# Mutating a nanobody against a MerR-type helix-turn-helix protein

The surface this nanobody covered was rich in arginine. It ran across helices, strands and connecting loops of the target, an HTH merR-type domain-containing protein from Lactobacillaceae. The complexes were predicted, and each mutation's effect was judged from the computed interface, with nothing measured.

Target sequence: MRIQEMAAESGLTTYALRFYERKGLVTPKRDARGDRDYSPVEQSAVHRIAMYRRAGLSVEEIKAIFTGMPTTEMITLLRTTRDKTIAQRQAMDETIAYLGEKIAHEEGRLKDGGQHIPTPSEDVDNDGLADN

Starting nanobody: QVQLQESGGGLVQAGGSLRLSCAASGTTFIIDDMGWYRQAPGKEREFVATINIGGNTNYADSVKGRFTISRDNAKNTVYLQMNSLKPEDTAVYYCAVEIILSEETGSWRKYWGQGTQVTVSS

Numbering is sequential along each chain and follows no antibody scheme. In the starting model, the binder's Asp32, Asp33 and Glu98 formed salt bridges within a cluster of target arginines: Arg18, Arg22, Arg30 and Arg36. CDR2 rested on target Arg22 and Arg30, CDR3 covered the helical Thr14 and Tyr15, and framework Phe47 lay against target Arg30 and Gly34.

## Asn56→Tyr + Glu103→Thr

The double mutant Asn56→Tyr + Glu103→Thr outperformed the start in silico and became the working design. In CDR2, Asn56 had only grazed target Glu21 and Gly24, whereas the tyrosine lay against Arg22, Lys23 and Gly24. CDR3 position 103 touched target Tyr15 before and after. An aromatic ring suits the long aliphatic stems of basic residues, although neither mutation was tested alone.

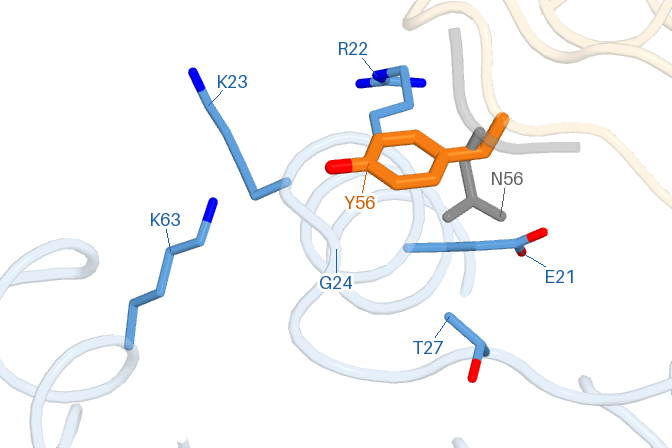
Asn56→Tyr, with the old side chain in gray, the new in orange, and target residues including Arg22, Lys23 and Gly24 in blue. The close-ups each come from a single predicted structure, whose polar contacts are dashed; the text counts only contacts that most of the models share.

## Asn58→Phe

Asn58→Phe left predicted affinity about level and was not kept. This CDR2 asparagine had leaned on target Arg30, and the ring also reached Glu21 and Thr27. Elsewhere, binder Asp32 gained a salt bridge to target Arg36. The contacts did not explain why these additions brought no benefit.

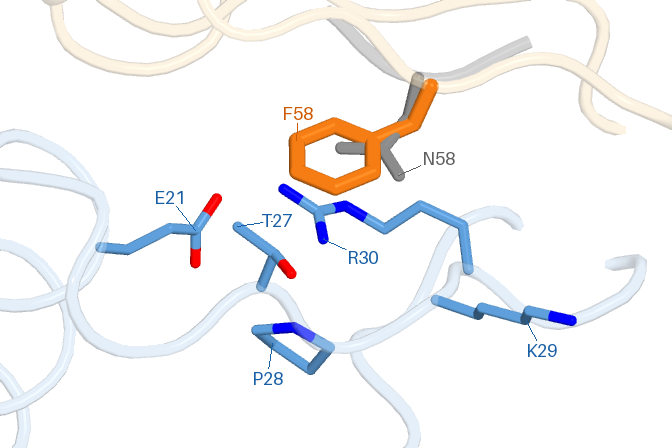
Asn58→Phe beside target Glu21, Thr27 and Arg30.

## Asp33→Glu + Trp108→Leu

Asp33→Glu + Trp108→Leu came out far behind in the prediction and was dropped. Asp33 in CDR1 had paired with target Arg18, Arg30 and Arg36, while Trp108 in CDR3 had covered Gln4, Thr14 and Arg18. The mutant could not be placed reliably on the target, so the longer acid, the smaller hydrophobe or both could have been responsible.

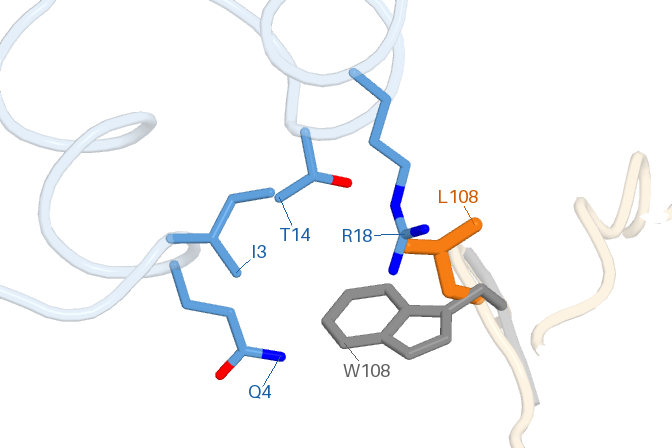
Trp108→Leu, laid onto the earlier design's pose, with target Ile3, Gln4, Thr14 and Arg18.

## Asn58→Trp

Predicted affinity rose with Asn58→Trp, which joined the working design. Tryptophan kept the contact with target Arg30, added Glu21 and hydrogen-bonded to the backbone of Pro28. Binder Asp32 again reached target Arg36, although both CDR1 aspartates now sat near the like-charged Glu21. Since phenylalanine had made no difference here, the indole's hydrogen-bond donor or its broader face probably mattered.

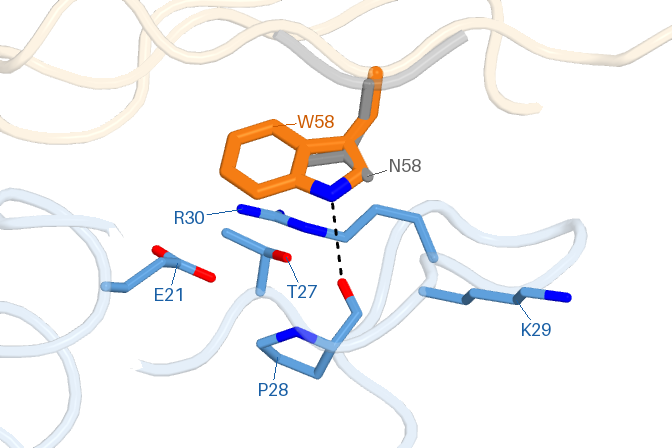
Asn58→Trp among target Glu21, Pro28 and Arg30.

## Ile30→Glu + Ser102→Asn

Ile30→Glu + Ser102→Asn was computed to be favorable, and both mutations were carried forward. In CDR1, Ile30 had merely brushed target Tyr15. Glutamate hydrogen-bonded to that tyrosine and formed a salt bridge with target Arg22, which binder Asp32 now engaged too. CDR3 position 102 went from a marginal touch on Tyr15 to no consistent contact. The new acid therefore seemed the likelier contributor, though it was not isolated.

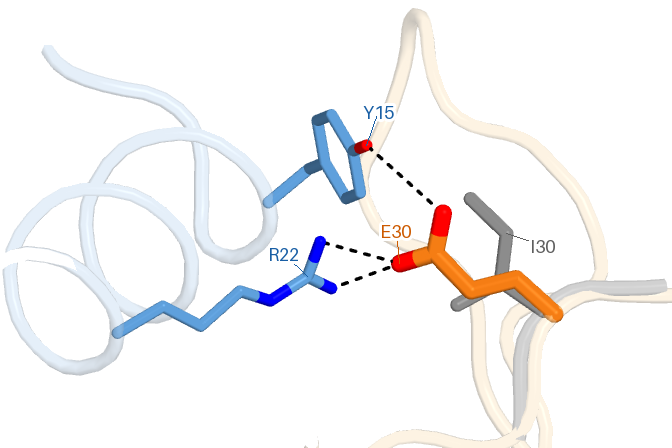
Ile30→Glu with target Tyr15 and Arg22.

## Tyr56→Phe + Trp108→Phe

Tyr56→Phe + Trp108→Phe underperformed the working design in silico and was set aside. Phe56 kept the tyrosine's packing partners. Phe108 held target Arg18 and picked up Tyr15 but gave up Ile3, Gln4 and Thr14, and binder Asp32 lost its bridges to Arg22 and Arg36. The smaller ring at 108 was the more obvious suspect, but the missing hydroxyl at 56 could also have counted.

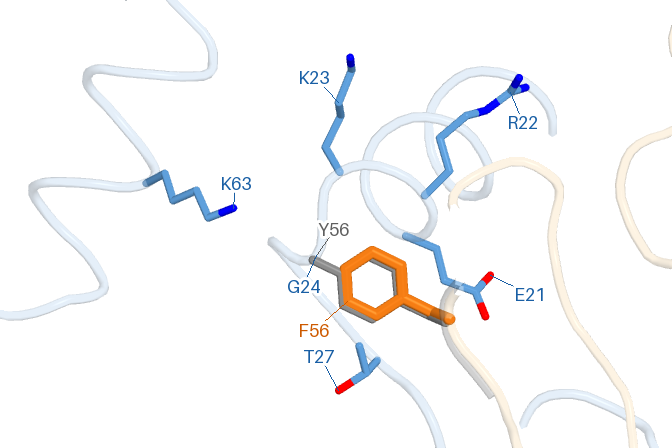
Tyr56→Phe against target Arg22, Lys23 and Gly24.

## Tyr56→Arg

With Tyr56→Arg the prediction hardly moved, so tyrosine stayed. Arginine exchanged the packing on target Arg22, Lys23 and Gly24 for a hydrogen bond to the backbone of Glu21. One kind of contact may have roughly paid for the other, suggesting that a ring was not essential here.

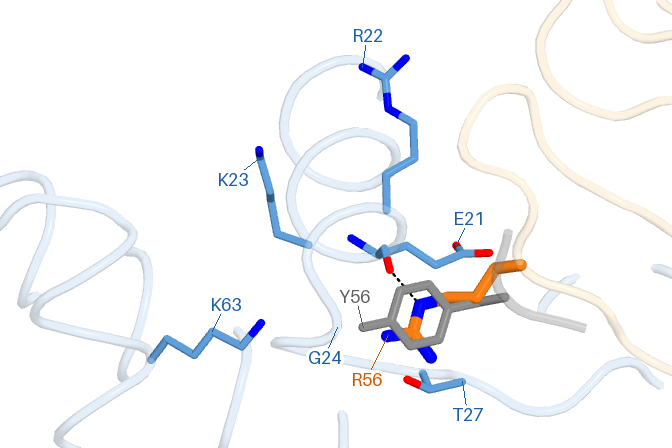
Tyr56→Arg near target Glu21, Arg22, Lys23 and Gly24.

## Ser107→Tyr

Ser107→Tyr was computed to be roughly neutral and was not adopted. Both side chains at this CDR3 position only skimmed target Thr14, though binder Thr105 gained a backbone hydrogen bond to it. The ring apparently found little to rest on.

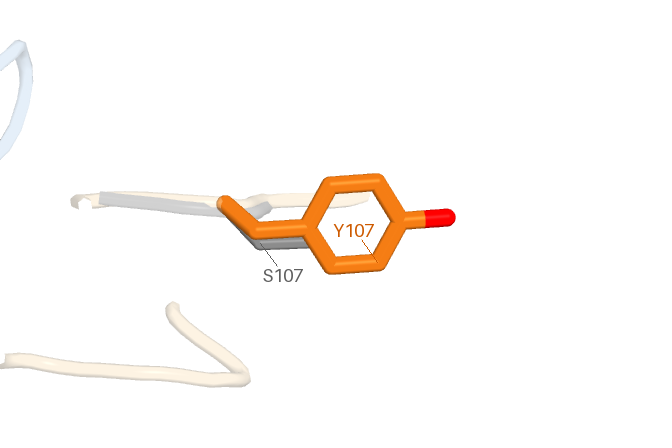
Ser107→Tyr, with no target residue close enough to be drawn.

## Asp33→Ile + Thr50→Asn

Predicted affinity fell sharply for Asp33→Ile + Thr50→Asn, and the pair was discarded. Asp33 had bridged target Arg30 and Arg36, and Thr50 in CDR2 had rested on Arg30. No trustworthy arrangement emerged for the mutant. Putting a hydrocarbon in place of an acid among arginines was plausibly costly, but its effect could not be separated from that of Asn50.

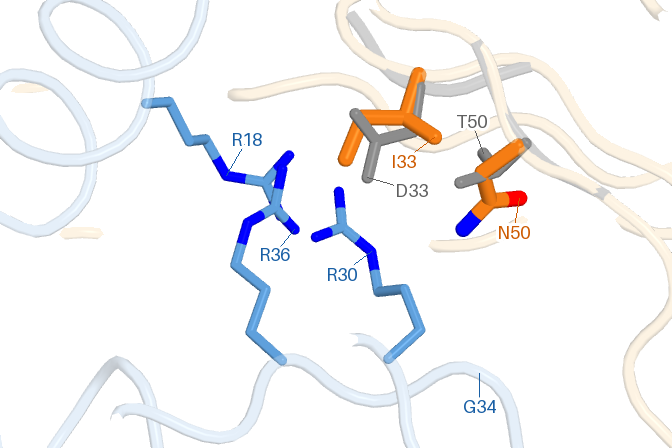
Asp33→Ile + Thr50→Asn, superposed on the earlier design's pose, with target Arg18, Arg30 and Arg36.

## Glu30→Asp + Glu104→Gln

Glu30→Asp + Glu104→Gln came out behind in the prediction and was not retained. Asp30 held neither the hydrogen bond to target Tyr15 nor the salt bridge to Arg22, while CDR3 position 104 stayed at the fringe of target Thr13. Aspartate, a methylene shorter, probably lacked the reach, though removing the charge at 104 may have contributed.

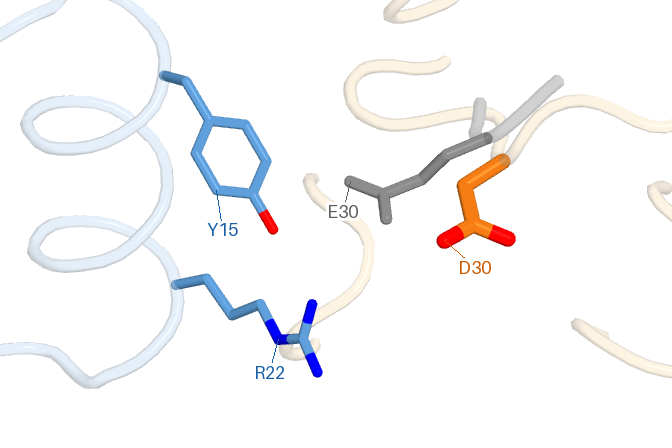
Glu30→Asp alongside target Tyr15 and Arg22.

## Asp33→Glu + Thr103→Val

Asp33→Glu + Thr103→Val was computed to be strongly unfavorable, leaving the working design unchanged. Glu33 still bridged target Arg30 and Arg36, and Val103 still met Tyr15, but binder Asp32 lost its bridge to Arg36. A longer acid may have disturbed its neighbor, although so small a change in contacts hardly explained the size of the drop.

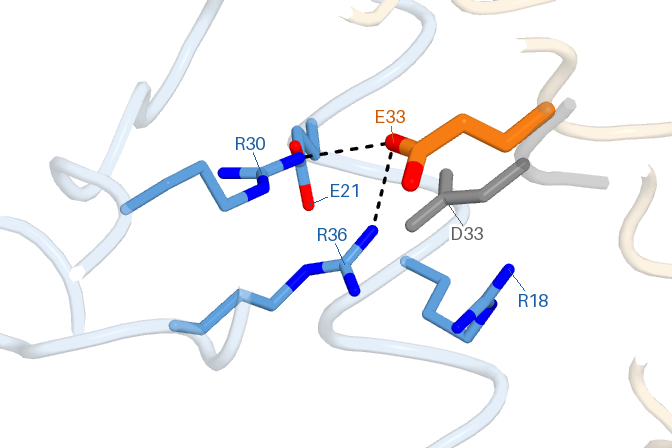
Asp33→Glu amid target Arg18, Glu21, Arg30 and Arg36.

## Asp32→Asn

Asp32→Asn underperformed by a wide margin in silico and was rejected. The aspartate had formed salt bridges with target Arg18, Arg22 and Arg36, whereas the amide made only glancing contact with Arg18 and Arg36. Because the two side chains are nearly the same size, this single mutation pointed to the negative charge itself.

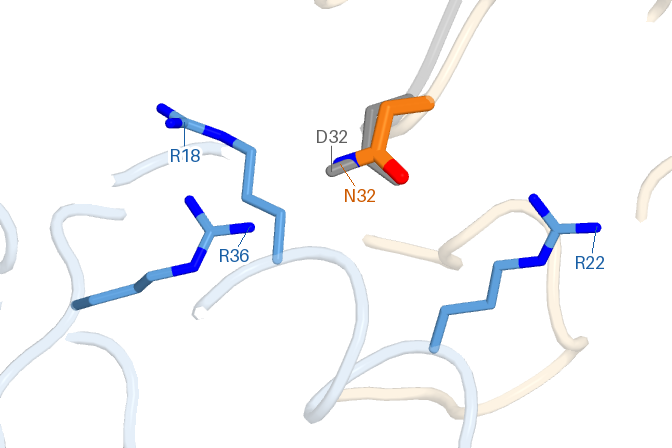
Asp32→Asn with target Arg18, Arg22 and Arg36.

## Thr105→Ala

Thr105→Ala caused a large fall in predicted affinity, so threonine remained. This CDR3 residue had scarcely met target Thr13 and Thr14, and its own contacts did not account for the result. Farther off, binder Asp32 and Glu98 lost their bridges to target Arg36, and binder Thr50 left Arg30. The threonine may have supported a loop shape that seated the whole nanobody.

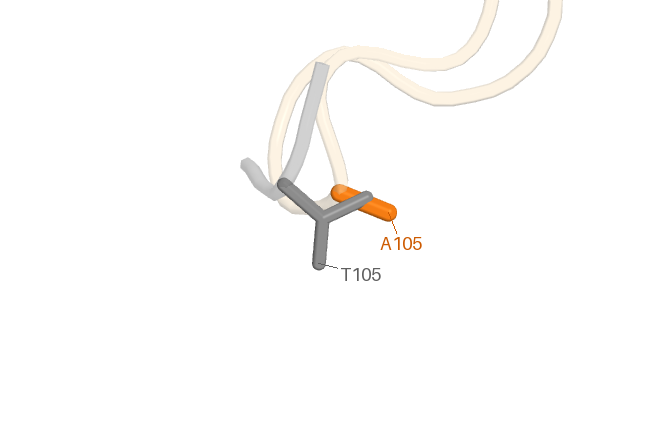
Thr105→Ala, with no target residue near enough to appear.

## Thr50→Trp + Tyr56→Thr

The prediction put Thr50→Trp + Tyr56→Thr far behind, and neither mutation was kept. Thr50 had sat against target Arg30 and Tyr56 across Arg22, Lys23 and Gly24, but the mutant's placement was too uncertain to yield contacts. Crowding at 50 and lost packing at 56 were both possible causes.

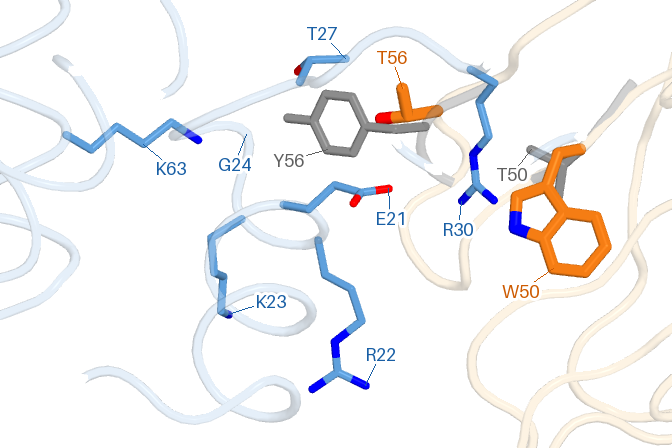
Thr50→Trp + Tyr56→Thr with target Arg22, Lys23, Gly24 and Arg30.

## Glu30→Ile + Trp58→Asn

Glu30→Ile + Trp58→Asn, which restored two starting residues, underperformed heavily in silico and was dropped. Ile30 lost the polar bonds to target Tyr15 and Arg22. Asn58 retained Arg30 but gave up Glu21, Thr27 and the Pro28 backbone. This agreed with the earlier gains, without showing how the loss was shared.

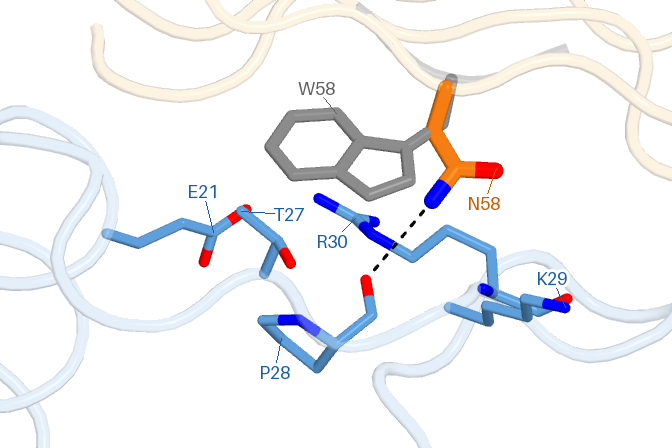
Trp58→Asn beside target Glu21, Thr27, Pro28 and Arg30.

## Gly106→Asn

Gly106→Asn was computed to be highly unfavorable and was not taken up. The backbone of this CDR3 glycine had hydrogen-bonded to target Thr14. Asparagine instead touched Thr13 and bonded to the Tyr15 backbone, while binder Asp32 and Thr50 lost target Arg36 and Arg30, respectively. A side chain here may have displaced the loop and shifted the rest of the interface.

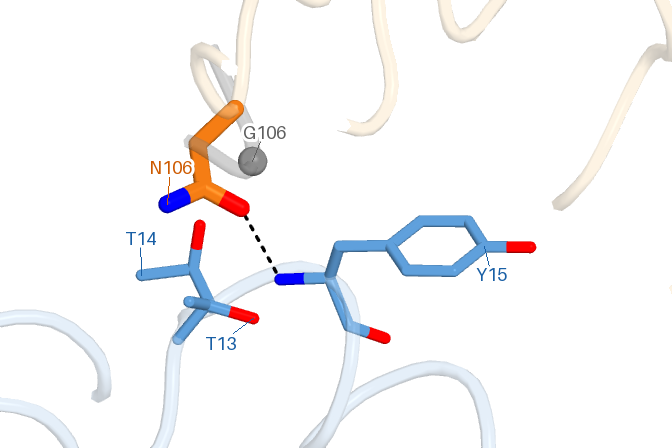
Gly106→Asn next to target Thr13, Thr14 and Tyr15.

## The final design and what the target wants

The best design carried Ile30→Glu + Asn56→Tyr + Asn58→Trp + Ser102→Asn + Glu103→Thr. It came out far ahead of the start in the prediction, with an interface modelled at moderate confidence.

Final nanobody: QVQLQESGGGLVQAGGSLRLSCAASGTTFEIDDMGWYRQAPGKEREFVATINIGGYTWYADSVKGRFTISRDNAKNTVYLQMNSLKPEDTAVYYCAVEIILNTETGSWRKYWGQGTQVTVSS

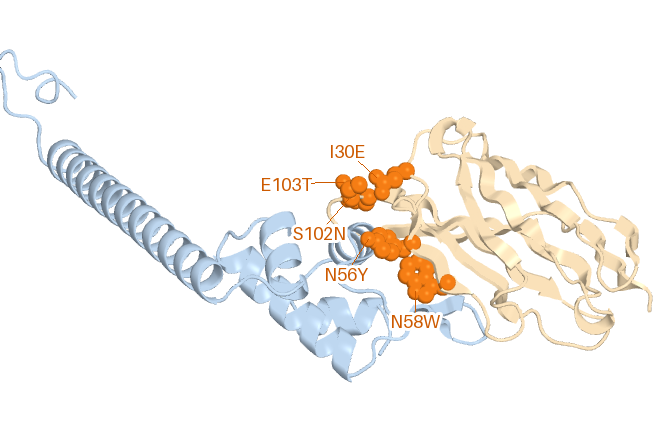
The final complex, with the target in pale blue, the binder in pale orange and side chains that differ from the start as orange spheres.

The predictions favored well-placed acids facing the target's arginines. Binder Asp32 was the clearest case, accompanied by Asp33 and the unmutated Glu98, with Glu30 long enough to reach target Tyr15 and Arg22.

Around that charged center they favored large aromatic residues: Trp58 bonding to the target's Pro28 backbone, Trp108 spanning target Ile3, Gln4, Thr14 and Arg18, and Tyr56 lying over target Arg22 to Gly24, although arginine served about as well at 56. They also favored keeping Thr105 and Gly106 in CDR3, while neighboring position 107 tolerated a ring.

The clearest things to avoid were neutralizing Asp32, trimming Thr105 to alanine and replacing Gly106 with asparagine. On the weaker evidence of double mutants, the predictions also argued against shortening Glu30, lengthening or neutralizing Asp33, replacing Thr50 and shrinking Trp108.